The target is a toxin protein from Pseudomonadota, and the sequence shown may be one domain of it.

Target sequence: MLELLVRPRARRDLKEIWRYTVQQWGAAQADQYLYDLDREIQELLKFPELGTPYEHVRAGYRRLHVKRHLVFYRRDGQRLEIVRVLHDAMDVKSHL
Starting binder, a 74-residue minibinder: MERPDLIAKKTLEKLKEHGGGKGNPVIPAYVMEDFYPSLEDMIFAIIKRFANVSDETARELAKEVREEVEKEMQ

Computed backbone of the complex, before any changes:
């Protein structure tokens, strides 16, 4: 099984999502959203090809659409790196 | 192994011993610690989310996980 690495910027993305979701819908909804993201990311450790290639923007990147966010990741040997987690309405090029 | 990975691993072990839910609490471990007063409080919240156990049991398990994490991180 691949080892998961969450890059510092992706950690900040996830914390902002948590903060925003709590503010908008309360702690229970925020927890459920984090759980859903976590479940999908665990599937990437089993099947790293689940996301679609994102080569035309960044070589080697893939993205997985989970709920309202895009999880950007790449495989580095035996690690799966979460690079960014961006809202699906965001201008992705300007944020990568 | 990074601290959040170790927290997730030890928490999952306790959840499995007590019939915990599906999934692995890795993302919660990376995100929630900064928002809780202590590591133990964070693990308590994770256990209550992933397992159907009493508050008393969840607190006891959270204490055990915290102790194991701190011992291994020395």
């Amino acid at each position: 099984m691949l080892e998961l690495l969450v890059r510092p910027r992706a950690r900040r993305d996830l914390k902002e999502i948590w903060r925003y979701t709590v503010q908008q819908w309360g702690a229970a909804q925020a927890d459920q959203y984090l759980y859903d993201l976590d479940r999908e990311i665990q599937e990437l450790l089993k099947f790293p090809e689940l996301g679609t290639p994102y080569e035309h923007v960044r070589a080697g990147y893939r993205r997985l659409h989970v709920k309202r966010h895009l999880v950007f990741y790449r495989r580095d040997g035996q690690r799966l790196e979460i690079v960014r987690v961006l809202h699906d309405a965001m201008d992705v090029k300007s944020h990568l | 192994m990074e601290r959040p990975d170790l927290i997730a691993k030890k928490t999952l072990e306790k959840l499995k011993e007590h019939g915990g839910g599906k999934g692995n609490p890795v993302i919660p471990a990376y995100v929630m610690e900064d928002f809780y007063p202590s590591l133990e409080d964070m693990i308590f919240a994770i256990i209550k989310r992933f397992a159907n156990v009493s508050d008393e049991t969840a607190r006891e398990l959270a204490k055990e996980v915290r102790e194991e994490v701190e011992k291994e991180m020395q």

Every structure, contact and binding outcome described here was computed, and none was measured in a laboratory.

The first round tested D5L, in the binder's first helix. The model did not settle on a placement for the starting design, so what D5 touched was unknown. Computed binding stayed about level, and the starting design remained the reference. L5 had no dependable contacts either, so trading an acid for a greasy side chain here had no visible explanation in either direction.

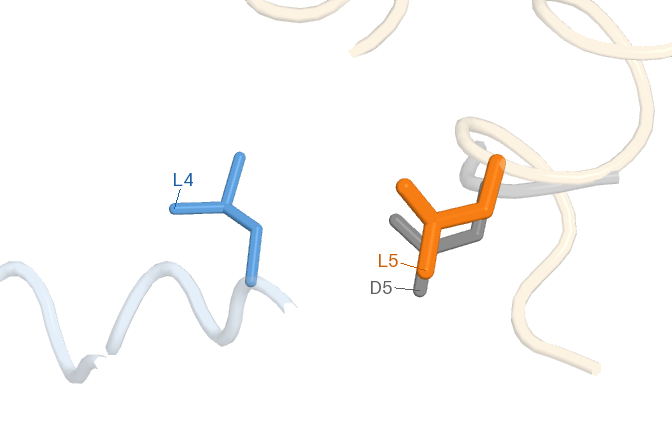
Binder mutation D5L near the target's L4, with the old side chain in gray, the new one in orange and the target in blue. Here and below, any dashes link polar atoms that lie close in one sampled model; the description keeps to bonds found in a majority of the models.

The next round joined Y30M/V31T, neighbors in the binder's second helix. Their original contacts were likewise unresolved. By the model, the pair was less likely to bind than the reference, which stayed in place. No reliable contacts emerged to explain the drop. One possibility is that losing an aromatic ring at 30 and adding a polar hydroxyl at 31 both hurt, but the round cannot separate them.

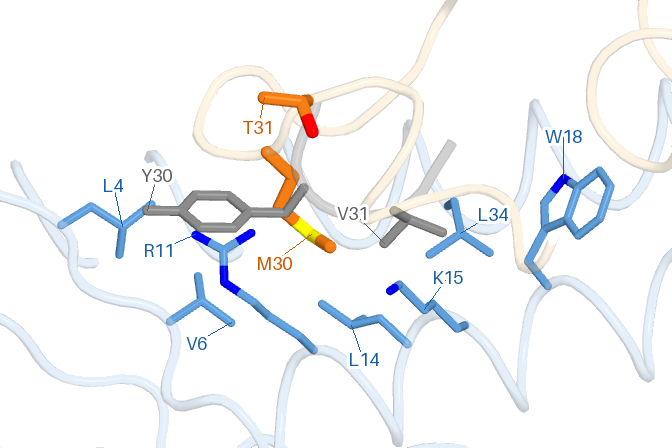
Binder mutations Y30M/V31T, with the target's L4, V6, R11, L14, K15, W18 and L34.

Then came P25N/Y30H, one change in the loop before the second helix and one within that helix. Neither old residue had a trustworthy set of contacts. Predicted binding went down, and the reference was kept. The new side chains had no clear placement on the target, and the contacts do not say which change mattered.

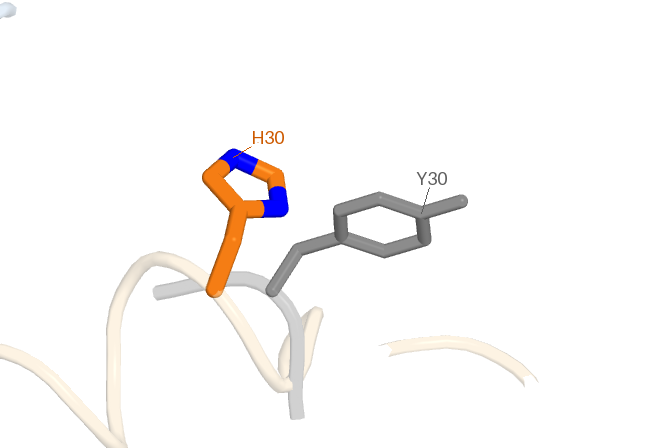
Binder mutation Y30H, with the old binder laid onto the new pose and no target residue close enough to draw.

D34E/F35N followed, also in the second helix, again starting from residues whose contacts were unresolved. This version was less likely to bind, by the model, and was not carried forward. D34E keeps the negative charge, whereas F35N replaces a large aromatic ring with a small polar amide. The second looks like the harsher change, though that is only an inference from the chemistry.

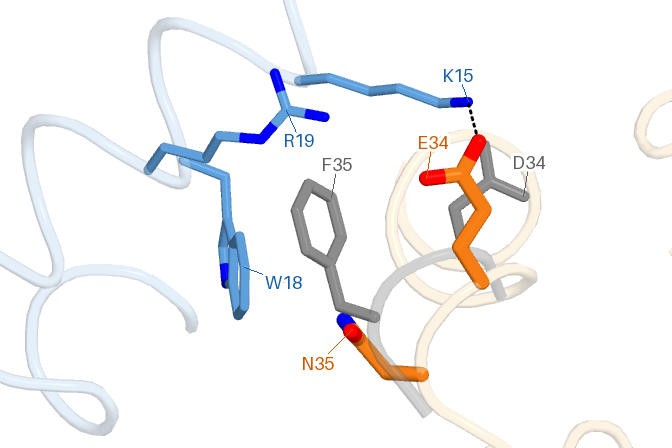
Binder mutations D34E/F35N, with the target's K15, W18 and R19.

Position 25 was then changed alone, as P25K. The loop proline had no established partner on the target. Computed binding fell, so the reference stood. With no settled pose for K25, the contacts give no reason; the mutation did bring a long, positively charged side chain to this loop.

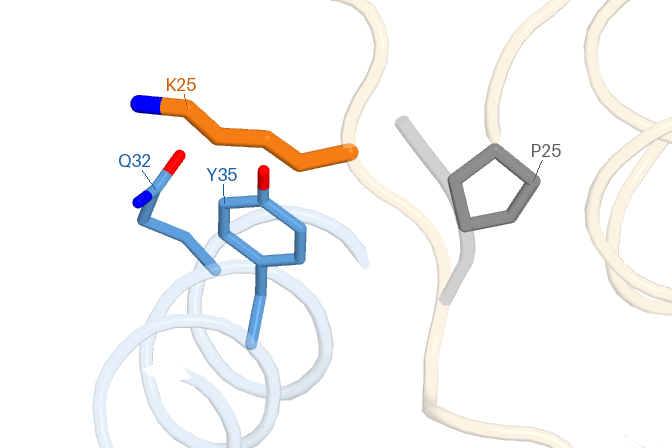
Binder mutation P25K, with the old binder laid onto the new pose and the target's Q32 and Y35 drawn.

I27F/F50H paired a change in the second helix with one in the third. What I27 and F50 had touched was still uncertain. The model rated the pair less likely to bind, leaving the reference as it was. Isoleucine became a bulkier aromatic, and phenylalanine a more polar ring, but no dependable contacts show which swap was at fault.

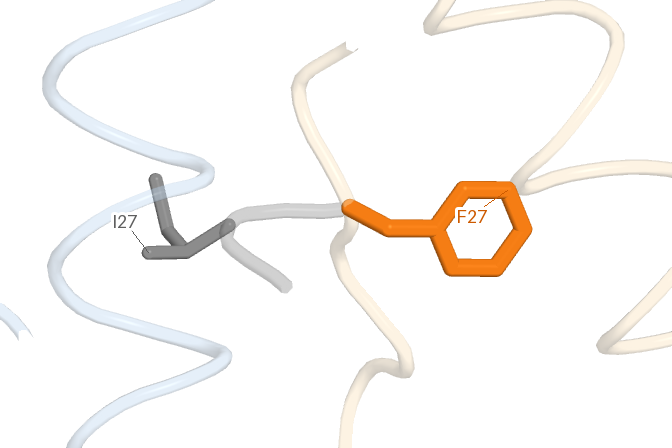
Binder mutation I27F, with the old binder laid onto the new pose and no target residue close enough to draw.

The following round returned to the first helix with D5N, still starting from an aspartate of unknown contacts. Computed binding went up, and D5N became the reference. The N5 side chain was now modelled hydrogen bonding to the backbone of the target's L4. Asparagine is close to aspartate in size but carries no charge, and a neutral polar group probably suits this spot better than either the acid or the leucine tried earlier.

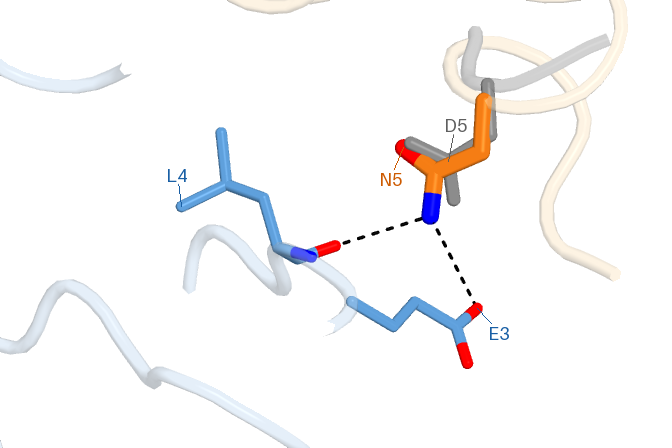
Binder mutation D5N beside the target's E3 and L4.

P25I/V53I changed two loop residues. In the reference, P25 made only slight contact with the target's D38, and V53 had no lasting contact with the target. The pair was more likely to bind, by the model, and replaced the reference. I25 now packed against the target's Y35, and its backbone hydrogen bonded to D38. Nearby, the binder's N24 traded a backbone hydrogen bond to Q42 for a side-chain one, plus packing. I53 still lacked a steady target contact. A greasy side chain against Y35 is a plausible source of the gain, but the mutations were not separated.

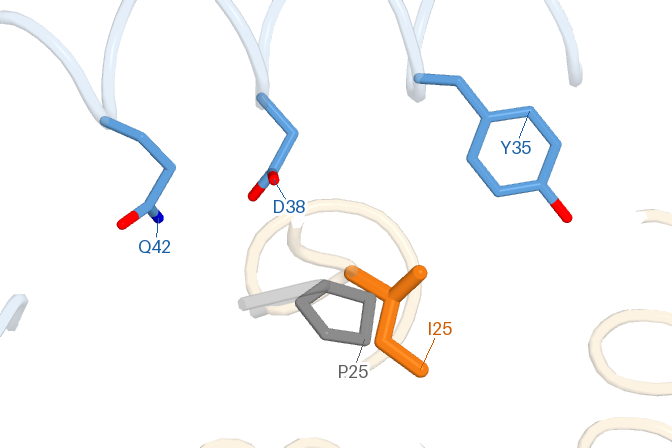
Binder mutation P25I, with the target's Y35, D38 and Q42.

E2R/N5K came next, at the start of the binder. E2 had packed on the target's L5, and N5 had held its hydrogen bond to the backbone of L4. Predicted binding dropped sharply, and the reference was retained. Neither new residue had a reliable placement. Both mutations add positive charge near the target's own R11, so repulsion may have contributed.

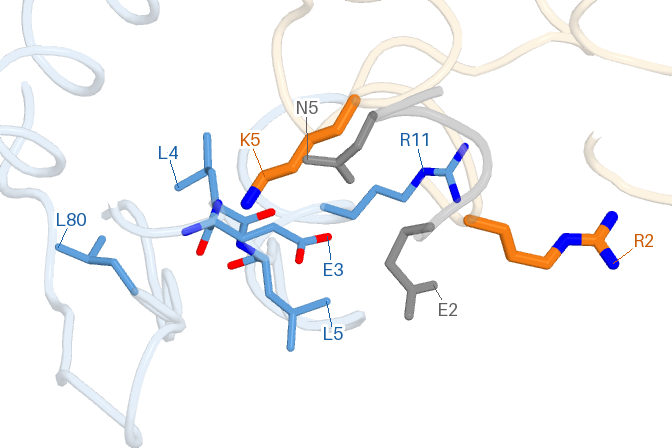
Binder mutations E2R/N5K, with the variant laid onto the earlier design's pose and the target's E3, L4, L5, R11 and L80 drawn.

I27M/V31Q altered two residues of the second helix that faced the target. I27 had packed on L4, L14, D38 and I41, with a backbone hydrogen bond to D38; V31 had packed on L14, K15, W18 and L34. By the model, this version was far less likely to bind, and the reference did not change. The new contacts could not be resolved. Putting glutamine's polar amide among leucines and a tryptophan is a likely handicap, while the share owed to I27M remains unknown.

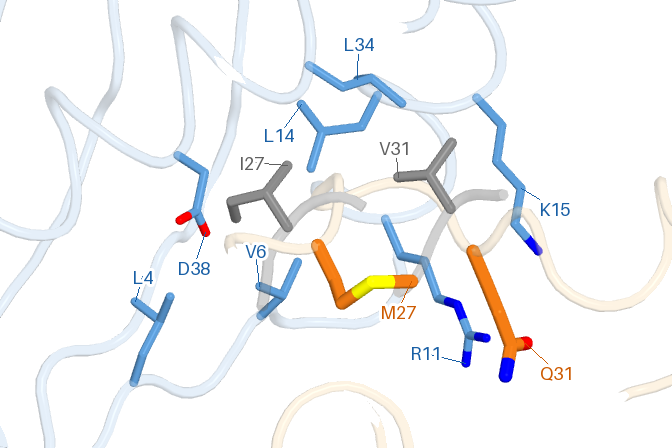
Binder mutations I27M/V31Q, with the variant laid onto the earlier design's pose and the target's L4, V6, R11, L14, K15, L34 and D38 drawn.

R49F was a single mutation in the third helix. R49 had hydrogen bonded to the target's Q32 and packed on Y35. Computed binding went down, so R49 stayed in the reference. F49 kept the packing on Y35 but not the bond to Q32, which phenylalanine's nonpolar side chain cannot make. Contacts from the binder's P28 to L34 and M32 to D31 also disappeared.

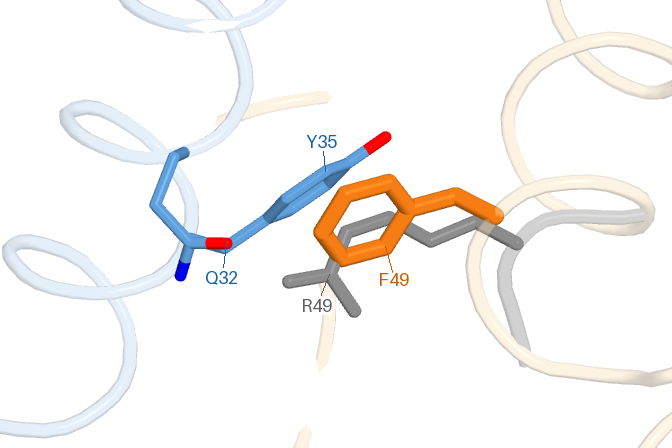
Binder mutation R49F, with the target's Q32 and Y35.

N5D/I25P put the starting residues back at two positions. N5 had been bonded to the backbone of the target's L4, while I25 had packed on Y35 and made a backbone hydrogen bond to D38. The reversal cut predicted binding heavily, and the reference was kept. D5 had no steady contact and P25 only grazed D38. The binder's E2 gained a salt bridge with the target's R11, but that evidently did not compensate. Losing both sets of contacts probably mattered, in unknown proportion.

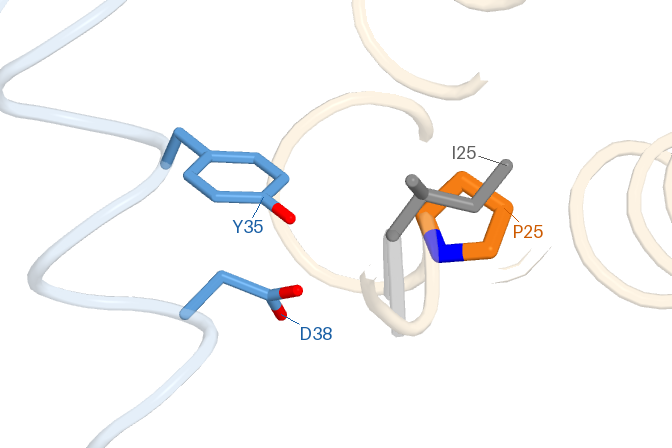
Binder mutation I25P, with the target's Y35 and D38.

M1I/I25Q changed the first residue and the same loop position. M1 had made only marginal contact with the target's E3, whereas I25 had its packing on Y35 and its backbone bond to D38. The result was a large fall in computed binding, with no change of reference. No dependable contacts remained for either residue. Glutamine's polar end is probably a poorer match for Y35's ring than isoleucine, although M1I was never tested apart from it.

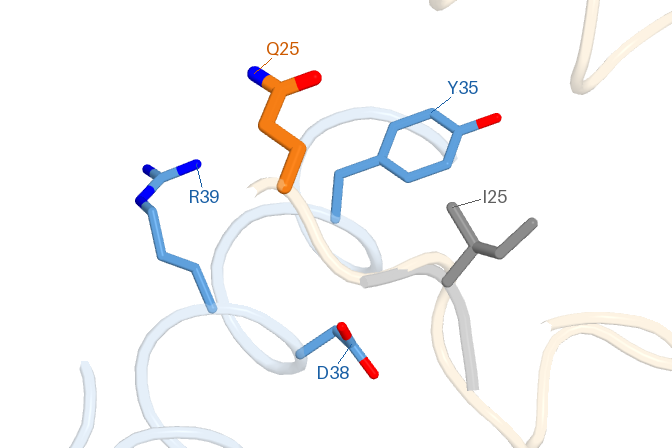
Binder mutation I25Q, with the variant laid onto the earlier design's pose and the target's Y35, D38 and R39 drawn.

P28Y was made alone, near the start of the second helix, where P28 had packed on the target's L34, Y35 and D38. The variant was more likely to bind, by the model, and became the reference. Y28 packed on D31 and Y35, giving up L34 and D38. Elsewhere, the binder's M32 moved from D31 to W18, D34 formed a salt bridge with R11, and I25 lost its backbone bond to D38. The larger aromatic side chain may simply offer Y35 a better surface.

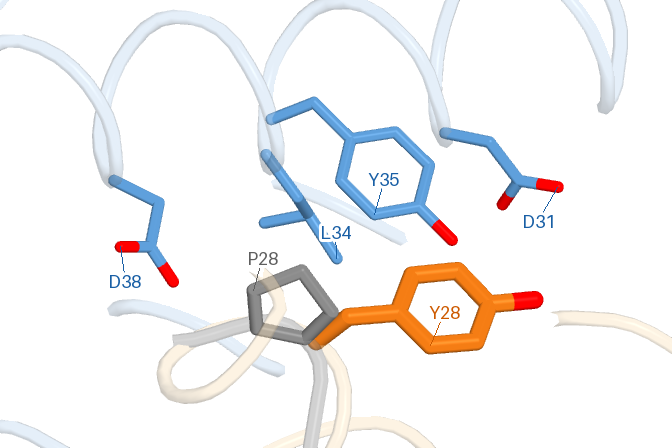
Binder mutation P28Y, with the target's D31, L34, Y35 and D38.

I27V/R49Y followed. I27 had packed on the target's L14, D38 and I41, and R49 had bonded to Q32 while packing on Y35. Predicted binding was essentially unchanged, and the reference stayed. V27 lost I41 but kept its other contacts, including the backbone hydrogen bond to D38. Y49 preserved both of R49's interactions, which its hydroxyl and ring make chemically reasonable.

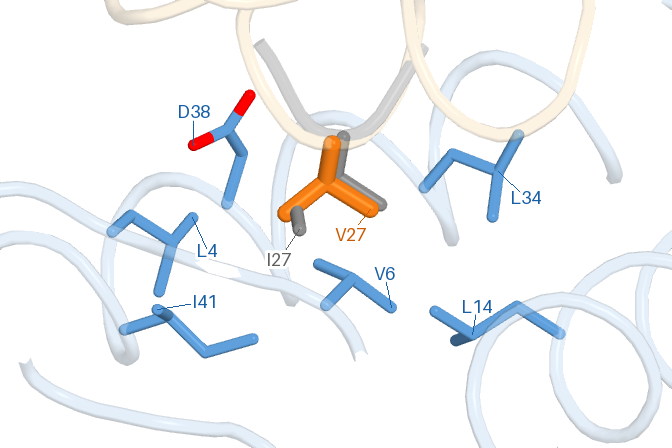
Binder mutation I27V, with the target's L4, V6, L14, L34, D38 and I41.

Y28L/M32L placed two leucines on the second helix. Y28 had packed on the target's D31 and Y35, and M32 on W18 and L34. Computed binding rose by a large margin, making this pair the reference. L28 touched D31, L34 and Y35, while L32 kept only W18. The backbone of the binder's G23 also gained a hydrogen bond to Y35, R49 reached A28, and F50 packed on D31. Leucine's compact, greasy shape probably suits this surface, but the two mutations cannot be credited separately.

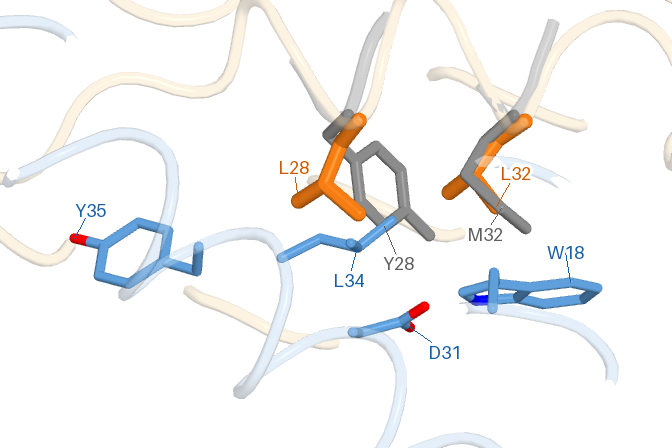
Binder mutations Y28L/M32L, with the target's W18, D31, L34 and Y35.

I25R then tested an arginine at the loop position, where I25 packed on the target's Y35. By the model, the variant was far less likely to bind, and the reference held. R25 still packed on Y35, and E2 gained a salt bridge with R11. However, G23's backbone bond to Y35, I27's contact with L34 and L28's contact with D31 were all lost. A charged side chain may be a costly fit here even when it reaches the same residue.

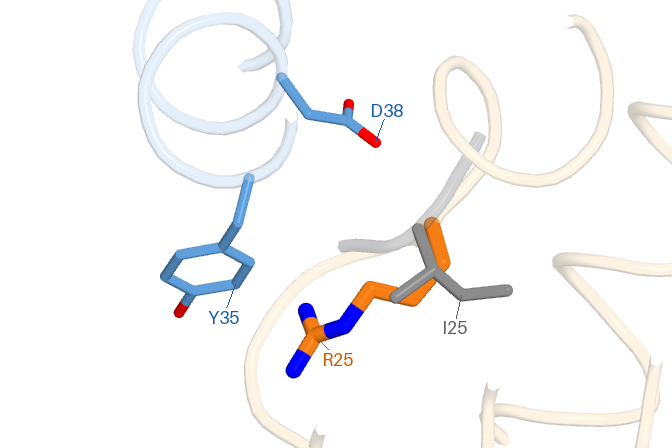
Binder mutation I25R, with the target's Y35 and D38.

G21R/F50S combined a loop change with one in the third helix. G21 had only brushed the target's Y35, while F50 had packed on D31 and Y35. Predicted binding fell steeply, and the reference was unchanged. R21 found no steady contact. S50 hydrogen bonded to Y35, but packing from the binder's I25 and L28 was reduced, and G23's backbone bond disappeared. Serine is probably too small to replace the phenyl ring's packing, though G21R may also have contributed.

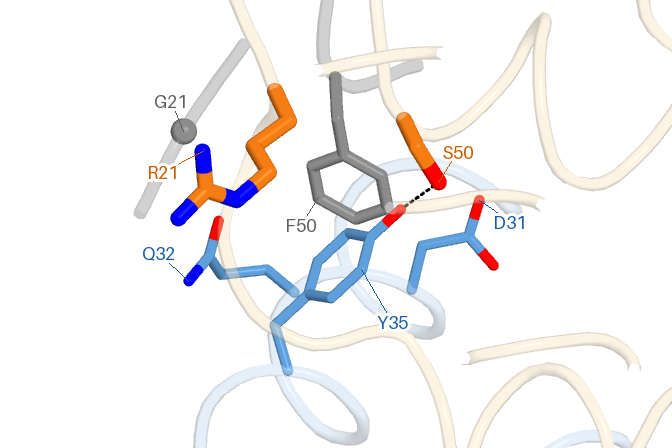
Binder mutations G21R/F50S, with the target's D31, Q32 and Y35.

The strongest design by prediction was therefore the one made by Y28L/M32L, which also carried D5N, P25I and V53I. Its computed binding was far better than the starting design's.

Best predicted binder: MERPNLIAKKTLEKLKEHGGGKGNIVILAYVLEDFYPSLEDMIFAIIKRFANISDETARELAKEVREEVEKEMQ

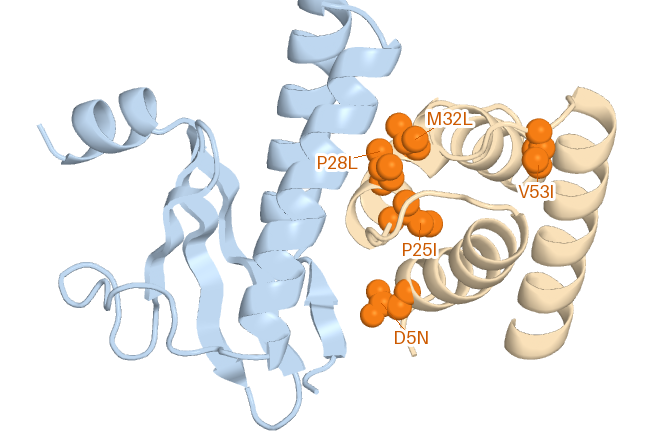
The whole complex, with the target in pale blue, the binder in pale orange and the side chains that differ from the start as orange spheres.

For this target, the predictions favor a binder whose second helix lays a greasy face over the target's L14, W18, L34 and Y35. Leucine is the best choice seen at 28, where tyrosine also beat proline; leucine at 32 is favored only as part of the same pair. Position 27 appears to want a branched aliphatic side chain: isoleucine was kept and valine was tolerated, while methionine and phenylalanine appeared only in losing pairs. Valine at 31 packs among greasy target residues, and both polar replacements came in pairs that lost.

Around that face, the predictions favor specific polar contacts. N5 bonds to the backbone of the target's L4, and aspartate, leucine and lysine never improved on it, though lysine was tested only alongside E2R. Y30 bonds to the backbone of V6, D34 pairs with R11 and K15, and F35 packs on K15, W18 and R19. Keeping an acid at 34 and an aromatic at 35 is sensible, but those positions were changed only together.

In the loop, isoleucine at 25 is favored against Y35. Lysine and arginine each lowered predicted binding on their own, so positive charge is best avoided there; the cases against proline, asparagine and glutamine are less clean because other mutations came with them. On the third helix, R49 is worth keeping for its polar and packing contacts: phenylalanine alone was worse, while tyrosine was neutral in a pair. F50 should probably stay large and aromatic, since histidine and serine both appeared in losing pairs. I53 has no steady target contact, so its value remains unclear.